# Side-chain replacements in a minibinder against an Algoriphagus Dabb family protein

The target is a Dabb family protein from Algoriphagus.

Target sequence: MAKQKMIHQVYFWLHDVANTKEFLTEAVPMLGRCKTVGKFIAGTPAATADRDVVDHSFQVSCTLFFDSLEDQDIYQSDPLHLEFIEKYSSMWKKVQVYDIAI

Starting binder sequence: SEAHERKLARVIRETIRRAIRRDPAAFNRLSEEDKARFYSIFYGFLYMNMQSVPSEQLEAYAEANEERFQRYYLGLIEYLLRKRAEAEGAAASR

Structure prediction before any mutation:
Amino acid sequence: MAKQKMIHQVYFWLHDVANTKEFLTEAVPMLGRCKTVGKFIAGTPAATADRDVVDHSFQVSCTLFFDSLEDQDIYQSDPLHLEFIEKYSSMWKKVQVYDIAI
Amino acid sequence: SEAHERKLARVIRETIRRAIRRDPAAFNRLSEEDKARFYSIFYGFLYMNMQSVPSEQLEAYAEANEERFQRYYLGLIEYLLRKRAEAEGAAASR
Repeated sequence: MAKQKMIHQVYFWLHDVANTKEFLTEAVPMLGRCKTVGKFIAGTPAATADRDVVDHSFQVSCTLFFDSLEDQDIYQSDPLHLEFIEKYSSMWKKVQVYDIAI
Repeated sequence: SEAHERKLARVIRETIRRAIRRDPAAFNRLSEEDKARFYSIFYGFLYMNMQSVPSEQLEAYAEANEERFQRYYLGLIEYLLRKRAEAEGAAASR
């Protein structure tokens, strides 16, 4: 259904961890400014206990809320998303995405 | 793994070629400079979408998502054309 609300959760592992601050403060906020994105949250691994089920190995995570699957599709070609890819895609070595229906 | 990365790169390049083949007129509206930008951006987008897909599933994944990738292809071309026109308009105004 075209009106399925969803959450787009992204985790980035960077080639050079020295770029983490720039990626968090300059790069991923561009995604939050895309036209169809609602709530946007970004951060780094929290200093919680090292438990077997906890993965602290990523550098930056962001969470994007969309009112529909269509809005997420529109986001993919937003000028800010395209600029983000052009400027910053060489920084990451791995991306993990979880798309959650709500 | 190195084998996974080689196959991933191959599938991404084939996916780009198929998108262009479906609408070559759209692609040919780009300047040579903007074609280079197109490849960089579209490759990055496809890498983000496919890097976690197991090697044996990559072709099937690309095929299943072909319509979504085609919409992105066209949106990316329109983005680059608009950005070029803005840059040329600014230069003409000086």

All structures and binding effects here are predicted by computation, and none has been measured.

## The helical face from target Asp73 to Glu86

The first design gives the binder histidine in place of Arg37 and leucine in place of Ile41, both in helix 3. With this pair, predicted binding suffers. In the starting binder, Arg37 forms a salt bridge with target Glu86, and Ile41 rests against target Ile85 and Glu86. The variant cannot be placed reliably, so loss of the charge pair is only a plausible cause. The start remains the running best.

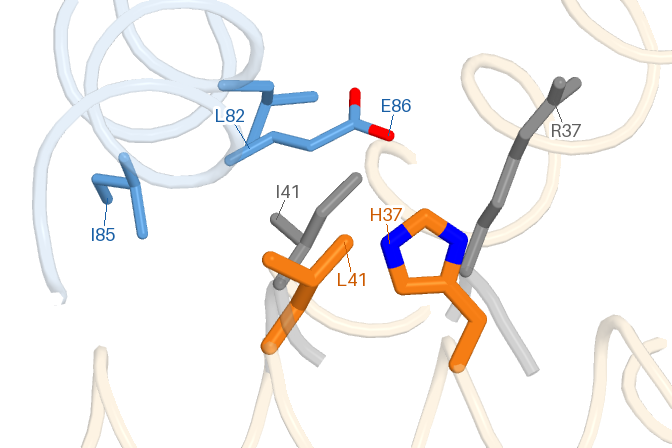
Histidine in place of Arg37 and leucine in place of Ile41 near target Leu82, Ile85 and Glu86, with old side chains gray, new ones orange and target residues blue. The close-ups each come from a single predicted structure, whose polar contacts are dashed; the discussion ignores those that don't recur across predictions.

Next, binder helix 4 takes phenylalanine in place of both Arg71 and Leu76. The prediction suggests this is unfavorable to binding. Arg71 pairs with target Asp73, while Leu76 grazes target Leu82. Phenylalanine cannot form that salt bridge, but no dependable complex emerges to show what either ring does.

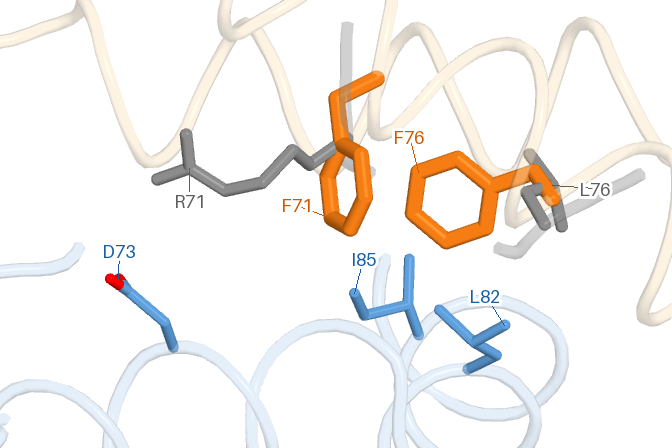
Phenylalanine in place of Arg71 and Leu76, with target Asp73, Leu82 and Ile85.

Modelling leucine in place of Phe45, in binder helix 3, puts the design far above the running best. The ring lies against target Gln76 and Ile85, whereas leucine keeps only Ile85. Around it, binder Asn49 and Tyr72 gain hydrogen bonds to target Gln76 and Asp73, respectively, and binder Tyr47 meets target Val95, though Tyr72 leaves target Leu82. I infer that a smaller, still hydrophobic side chain lets its neighbors settle. Leu45 is carried forward.

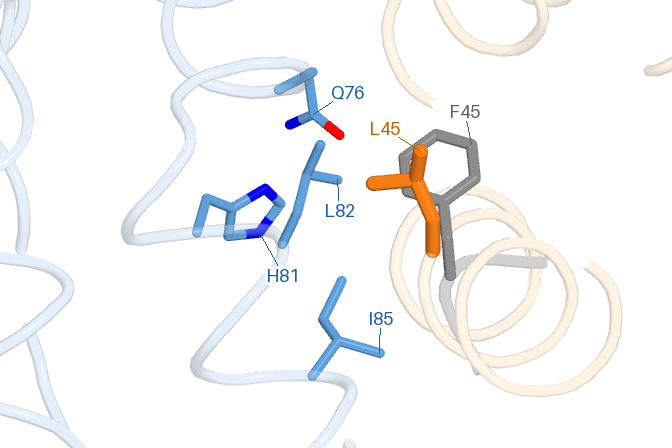
Leucine in place of Phe45, among target Gln76, His81, Leu82 and Ile85.

The variant with valine in place of Ile41 and phenylalanine in place of Arg71 is expected to bind worse. The shorter valine retains target Ile85 and Glu86 but loses Leu82, and the ring only brushes target Asp73 and Ser77. Binder Arg68 takes over the salt bridge to Asp73, apparently without making up the difference.

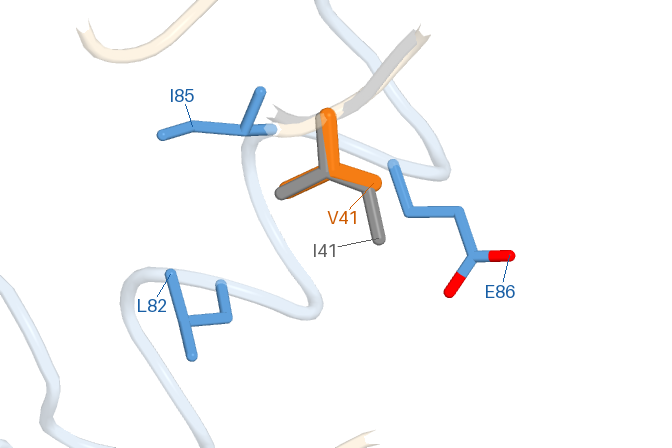
Valine in place of Ile41, beside target Leu82, Ile85 and Glu86.

With arginine in place of Asn49 in helix 3 and threonine in place of Tyr72 in helix 4, estimated affinity is far lower than that of the running best. Arginine still meets target Gln76, but without the hydrogen bond. Threonine gives up tyrosine's bond and packing with target Asp73 and hardly reaches Gln76. Either loss could matter.

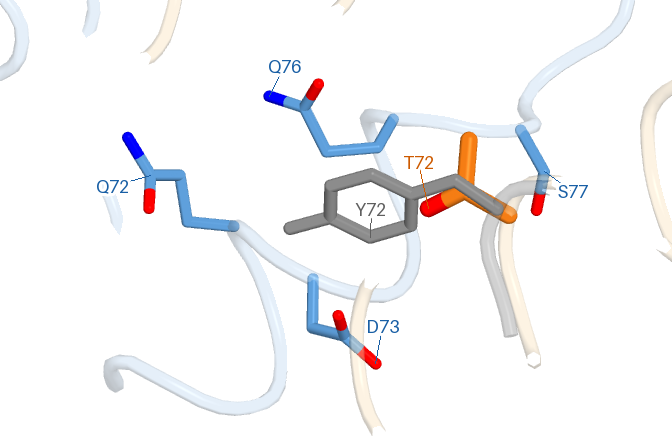
Threonine in place of Tyr72, with target Asp73, Gln76 and Ser77.

## Target Trp92 and the adjoining strand

As I read the prediction, histidine in place of Arg37 with isoleucine in place of the binder's loop residue Ser52 is a loss for binding. Histidine, shorter and mostly uncharged, reduces the salt bridge with target Glu86 to a faint touch. Isoleucine skims target Gln96 and Val97, as serine does, and just reaches Tyr98, which seems little compensation.

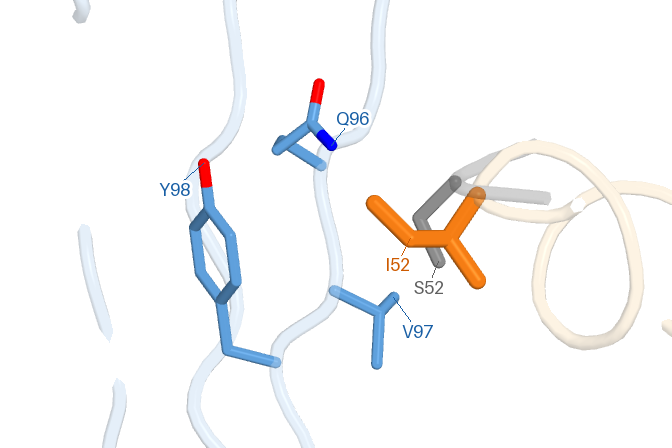
Isoleucine in place of Ser52, alongside target Gln96, Val97 and Tyr98.

As for phenylalanine in place of both Gly44 and Tyr47 in helix 3, computed binding suffers badly. Phe44 presses against target Ile85 and Trp92, which glycine scarcely reaches, but Phe47 loses tyrosine's hold on target Val95. Binder Leu45 leaves target Ile85, binder Met48 shifts from target Trp92 to Val95, and binder Gln51 stops packing there. Bulk at position 44 may displace its neighbors, though the missing hydroxyl could also contribute.

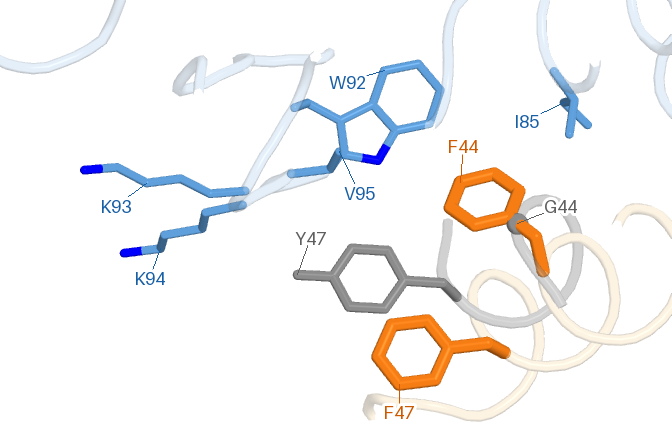
Phenylalanine in place of Gly44 and Tyr47, near target Ile85, Trp92 and Val95.

Lysine in place of Ser40 and leucine in place of Met48, both in helix 3, appear favorable to predicted binding. Ser40 has no lasting partner, while lysine reaches the backbone of target Glu86 with a hydrogen bond. Methionine leans on target Trp92, and the branched leucine adds Ile85 and Val95, suggesting a closer fit to this hydrophobic patch. Binder Ser52 gains a hydrogen bond to target Gln96, while binder Gln51 loses its packing against Val95. Both replacements enter the running best, their contributions unseparated.

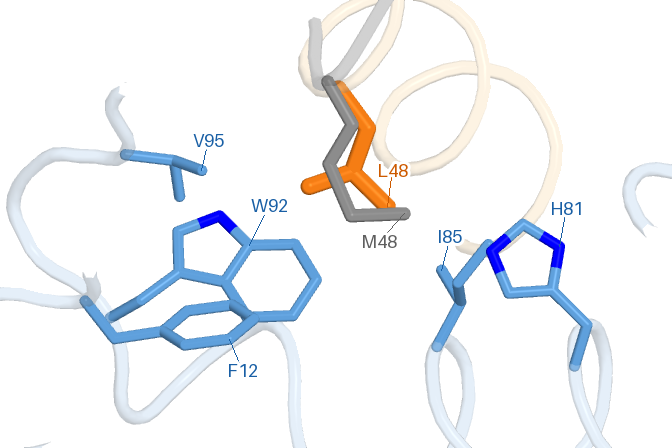
Leucine in place of Met48, among target Phe12, Ile85, Trp92 and Val95.

Tyrosine in place of Ser52 with lysine in place of Leu76 is computed to fall far below the running best. Serine hydrogen-bonds to target Gln96 and the backbone of Val97, and Leu76 sits at the edge of target Leu82. A ring may not fit serine's spot, and a charge may sit poorly beside leucine, but the variant's placement is too uncertain to tell.

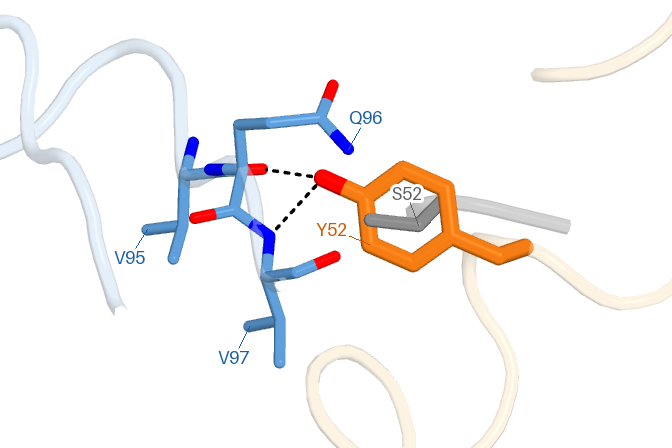
Tyrosine in place of Ser52, beside target Val95, Gln96 and Val97.

## Around target Gln76, Leu82 and Val95

The design with tyrosine in place of Asn49 is predicted to bind much worse. A hydrogen bond to target Gln76 becomes simple packing, and binder Ser52 loses its bonds to the target strand. New contacts, including binder Tyr47 to the backbone of target Lys93 and binder Arg68 to target Asp73, do not compensate. Since arginine also loses the Gln76 bond, I infer that this position suits a compact polar side chain.

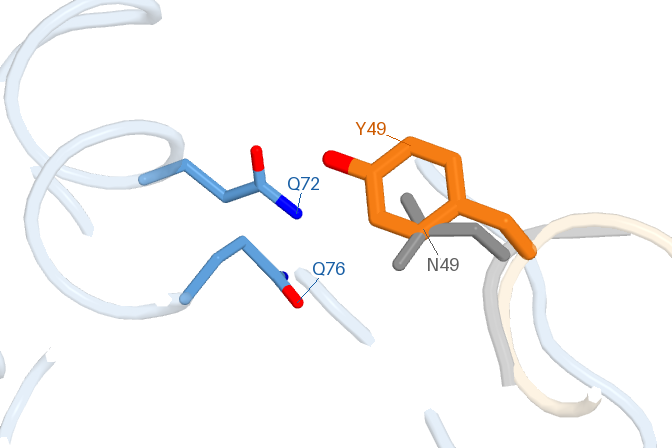
Tyrosine in place of Asn49, with target Gln72 and Gln76.

For glutamine in place of Leu45 and glutamate in place of Leu76, the affinity estimate is far below that of the running best. Glutamine keeps target Ile85 and bonds to the backbone of Gln76, glutamate lies against target Leu82, and binder Ile41 loses Ile85. Both replacements put polar groups against hydrophobic surface, where shedding water probably costs more than the new bond returns.

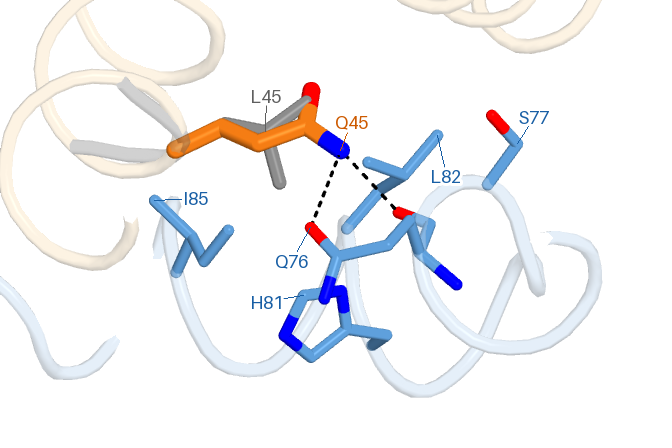
Glutamine in place of Leu45, among target Gln76, Leu82 and Ile85.

The way I see it, asparagine in place of Ser31 with valine in place of Leu76 is a non-event for predicted binding. Binder position 31, in a loop, has no stable target contact either way. Valine sits more firmly on target Leu82 and binder Tyr79 gains target Glu83, while binder Ile41 loses target Ile85. The running best is unchanged.

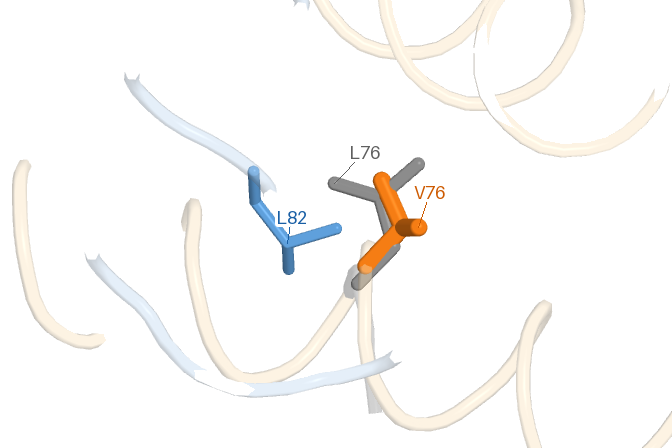
Valine in place of Leu76, next to target Leu82.

With asparagine in place of Leu45 and histidine in place of the loop residue Gln51, modelled binding suffers greatly. Asparagine still meets target Ile85. Histidine turns a loose approach to target Val95 into packing and a backbone hydrogen bond, but binder Ser52 loses its bond to target Val97. Polarity at position 45 is again a suspect, as is the disturbed loop.

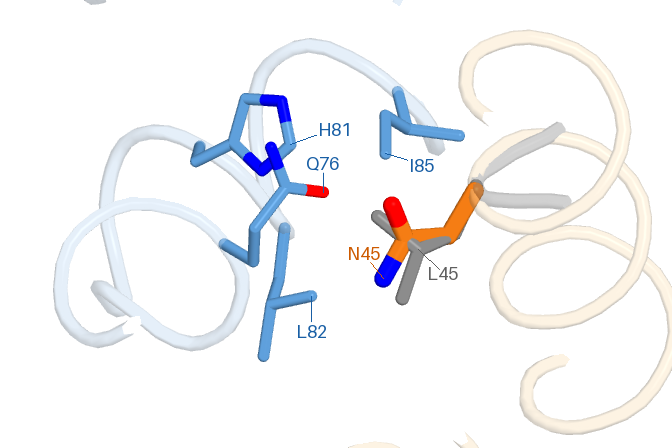
Asparagine in place of Leu45, with target Gln76, His81, Leu82 and Ile85.

Valine in place of Leu76, on its own, seems inconsequential for computed binding. As before, the binder gains contact with target Leu82 and Glu83 while its Ile41 slips off target Ile85, and these shifts may cancel. The running best stays.

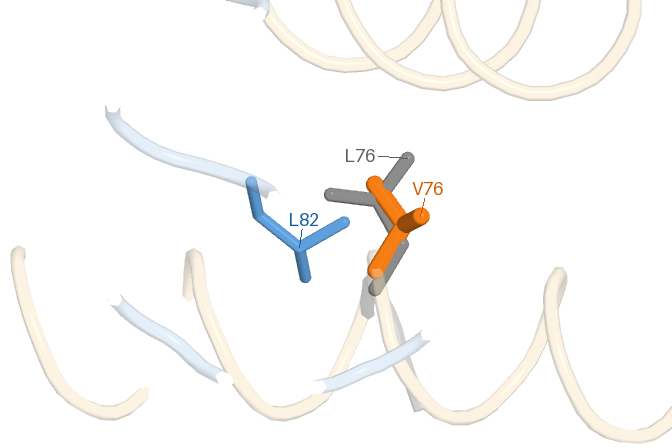
Valine in place of Leu76, facing target Leu82.

Modelling alanine in place of Gln51 together with valine in place of Leu76 ranks the design above the running best. Glutamine lightly touches target Lys94, Val95 and Gln96, and alanine only Val95. Valine again settles on target Leu82 as binder Ile41 loses target Ile85. Because valine alone is neutral, the gain points to alanine, at least in this pairing, although the contacts do not explain why. Both are carried forward.

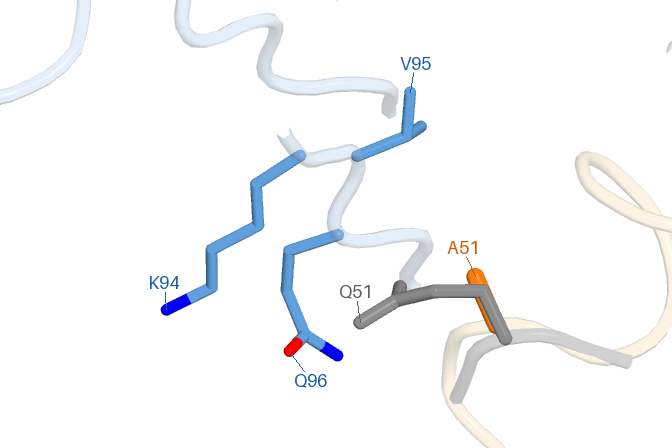
Alanine in place of Gln51, beside target Lys94, Val95 and Gln96.

## The helix 4 edge and the hydrophobic center

The variant with valine in place of Tyr79, in binder helix 4, is expected to bind about as well as the running best. Both side chains cover target Pro79 and Leu82, so a modest hydrophobic surface seems sufficient. Tyrosine stays.

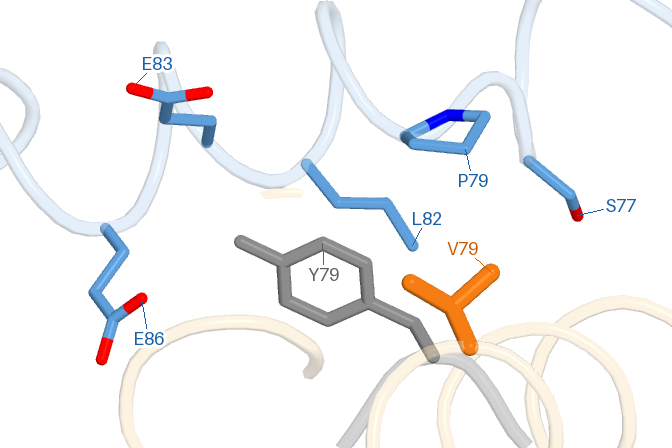
Valine in place of Tyr79, near target Pro79, Leu82 and Glu83.

With aspartate in place of both Leu45 and Tyr79, estimated affinity drops far below that of the running best. The original residues cover hydrophobic surface, Leu45 at target Ile85 and Tyr79 at target Pro79 and Leu82. Burying carboxylates there, on an already acidic helix, is likely costly, though there is no trustworthy bound structure to inspect.

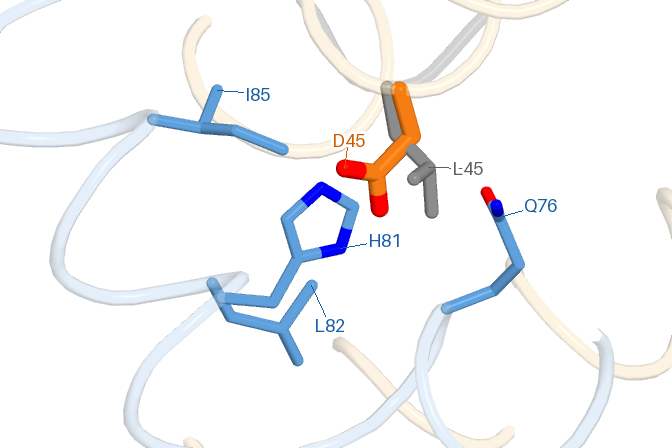
Aspartate in place of Leu45, laid onto the earlier design's pose, with target Gln76, Leu82 and Ile85.

I read phenylalanine in place of Tyr61 with lysine in place of Gly75, both in helix 4, as making little predicted difference. Binder position 61 engages no target residue consistently. Lysine rests on target Ser77, where glycine only grazes Ser77 and Leu82, but the added contact brings no evident benefit. Neither is kept.

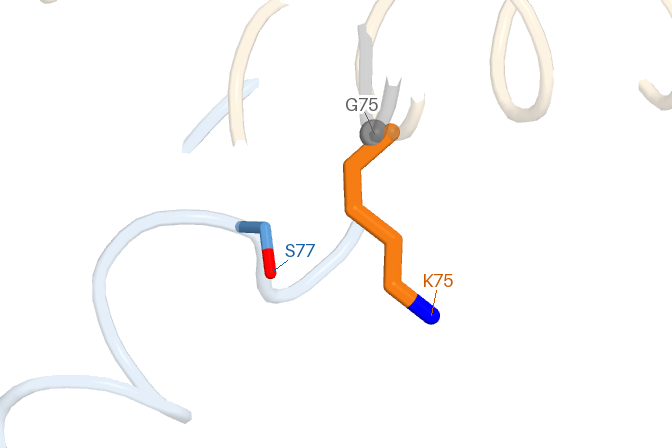
Lysine in place of Gly75, next to target Ser77.

On the matter of tyrosine in place of Leu48 in helix 3, predicted binding suffers. Tyrosine hydrogen-bonds to target His8 and Tyr75 and contacts target Val10, His8, His81 and Val95, but gives up leucine's packing against Ile85 and Trp92. Covering that patch appears to be worth more than reaching new partners, and leucine stays.

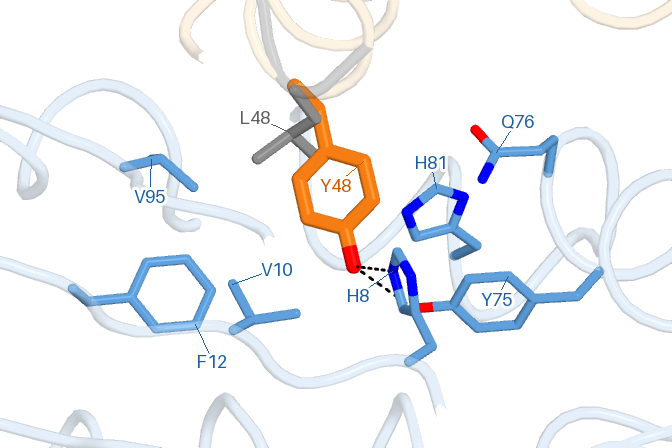
Tyrosine in place of Leu48, among target His8, Val10, Tyr75, His81 and Val95.

## The whole interface

The best design overall carries Lys40, Leu45, Leu48, Ala51 and Val76. It is predicted to bind far better than the start, with a confidently modelled interface.

Final binder sequence: SEAHERKLARVIRETIRRAIRRDPAAFNRLSEEDKARFYKIFYGLLYLNMASVPSEQLEAYAEANEERFQRYYLGVIEYLLRKRAEAEGAAASR

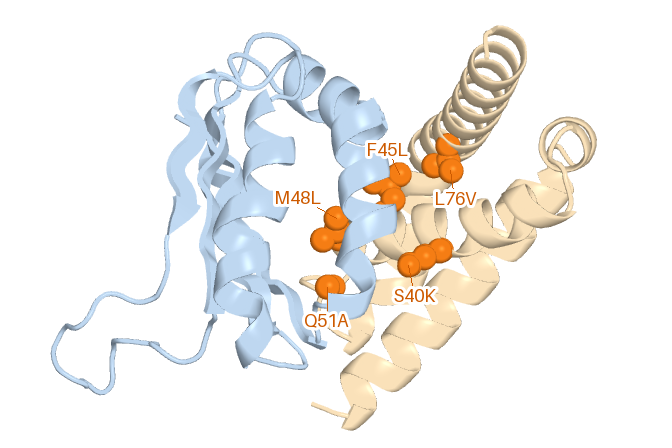
The final complex, with the target pale blue, the binder pale orange and side chains that differ from the start as orange spheres.

The predictions favor medium-sized aliphatic side chains at the center: binder Leu45 on target Ile85, the clearest single gain, and binder Leu48 across target Ile85, Trp92 and Val95. Binder Ile41 and Tyr47 flank them, against target Leu82 and Val95.

Around that center, they favor polar residues with the reach to meet their partners. Binder Arg37 and Lys40 engage target Glu86, binder Asn49 bonds to target Gln76, binder Ser52 holds target Gln96 and Val97, and binder Arg71 and Tyr72 meet target Asp73. Of these, only Asn49 is tested alone. Alanine is preferred at binder position 51, while position 76 accepts leucine or valine and position 79 tyrosine or valine.

The predictions argue against phenylalanine at binder position 45 and tyrosine at 48 or 49. Paired replacements also caution against polar or charged residues at 45, bulk at 44 or 52, and giving up the salt bridges. A new hydrogen bond is no assurance of better predicted binding when it disturbs existing bonds or the hydrophobic center.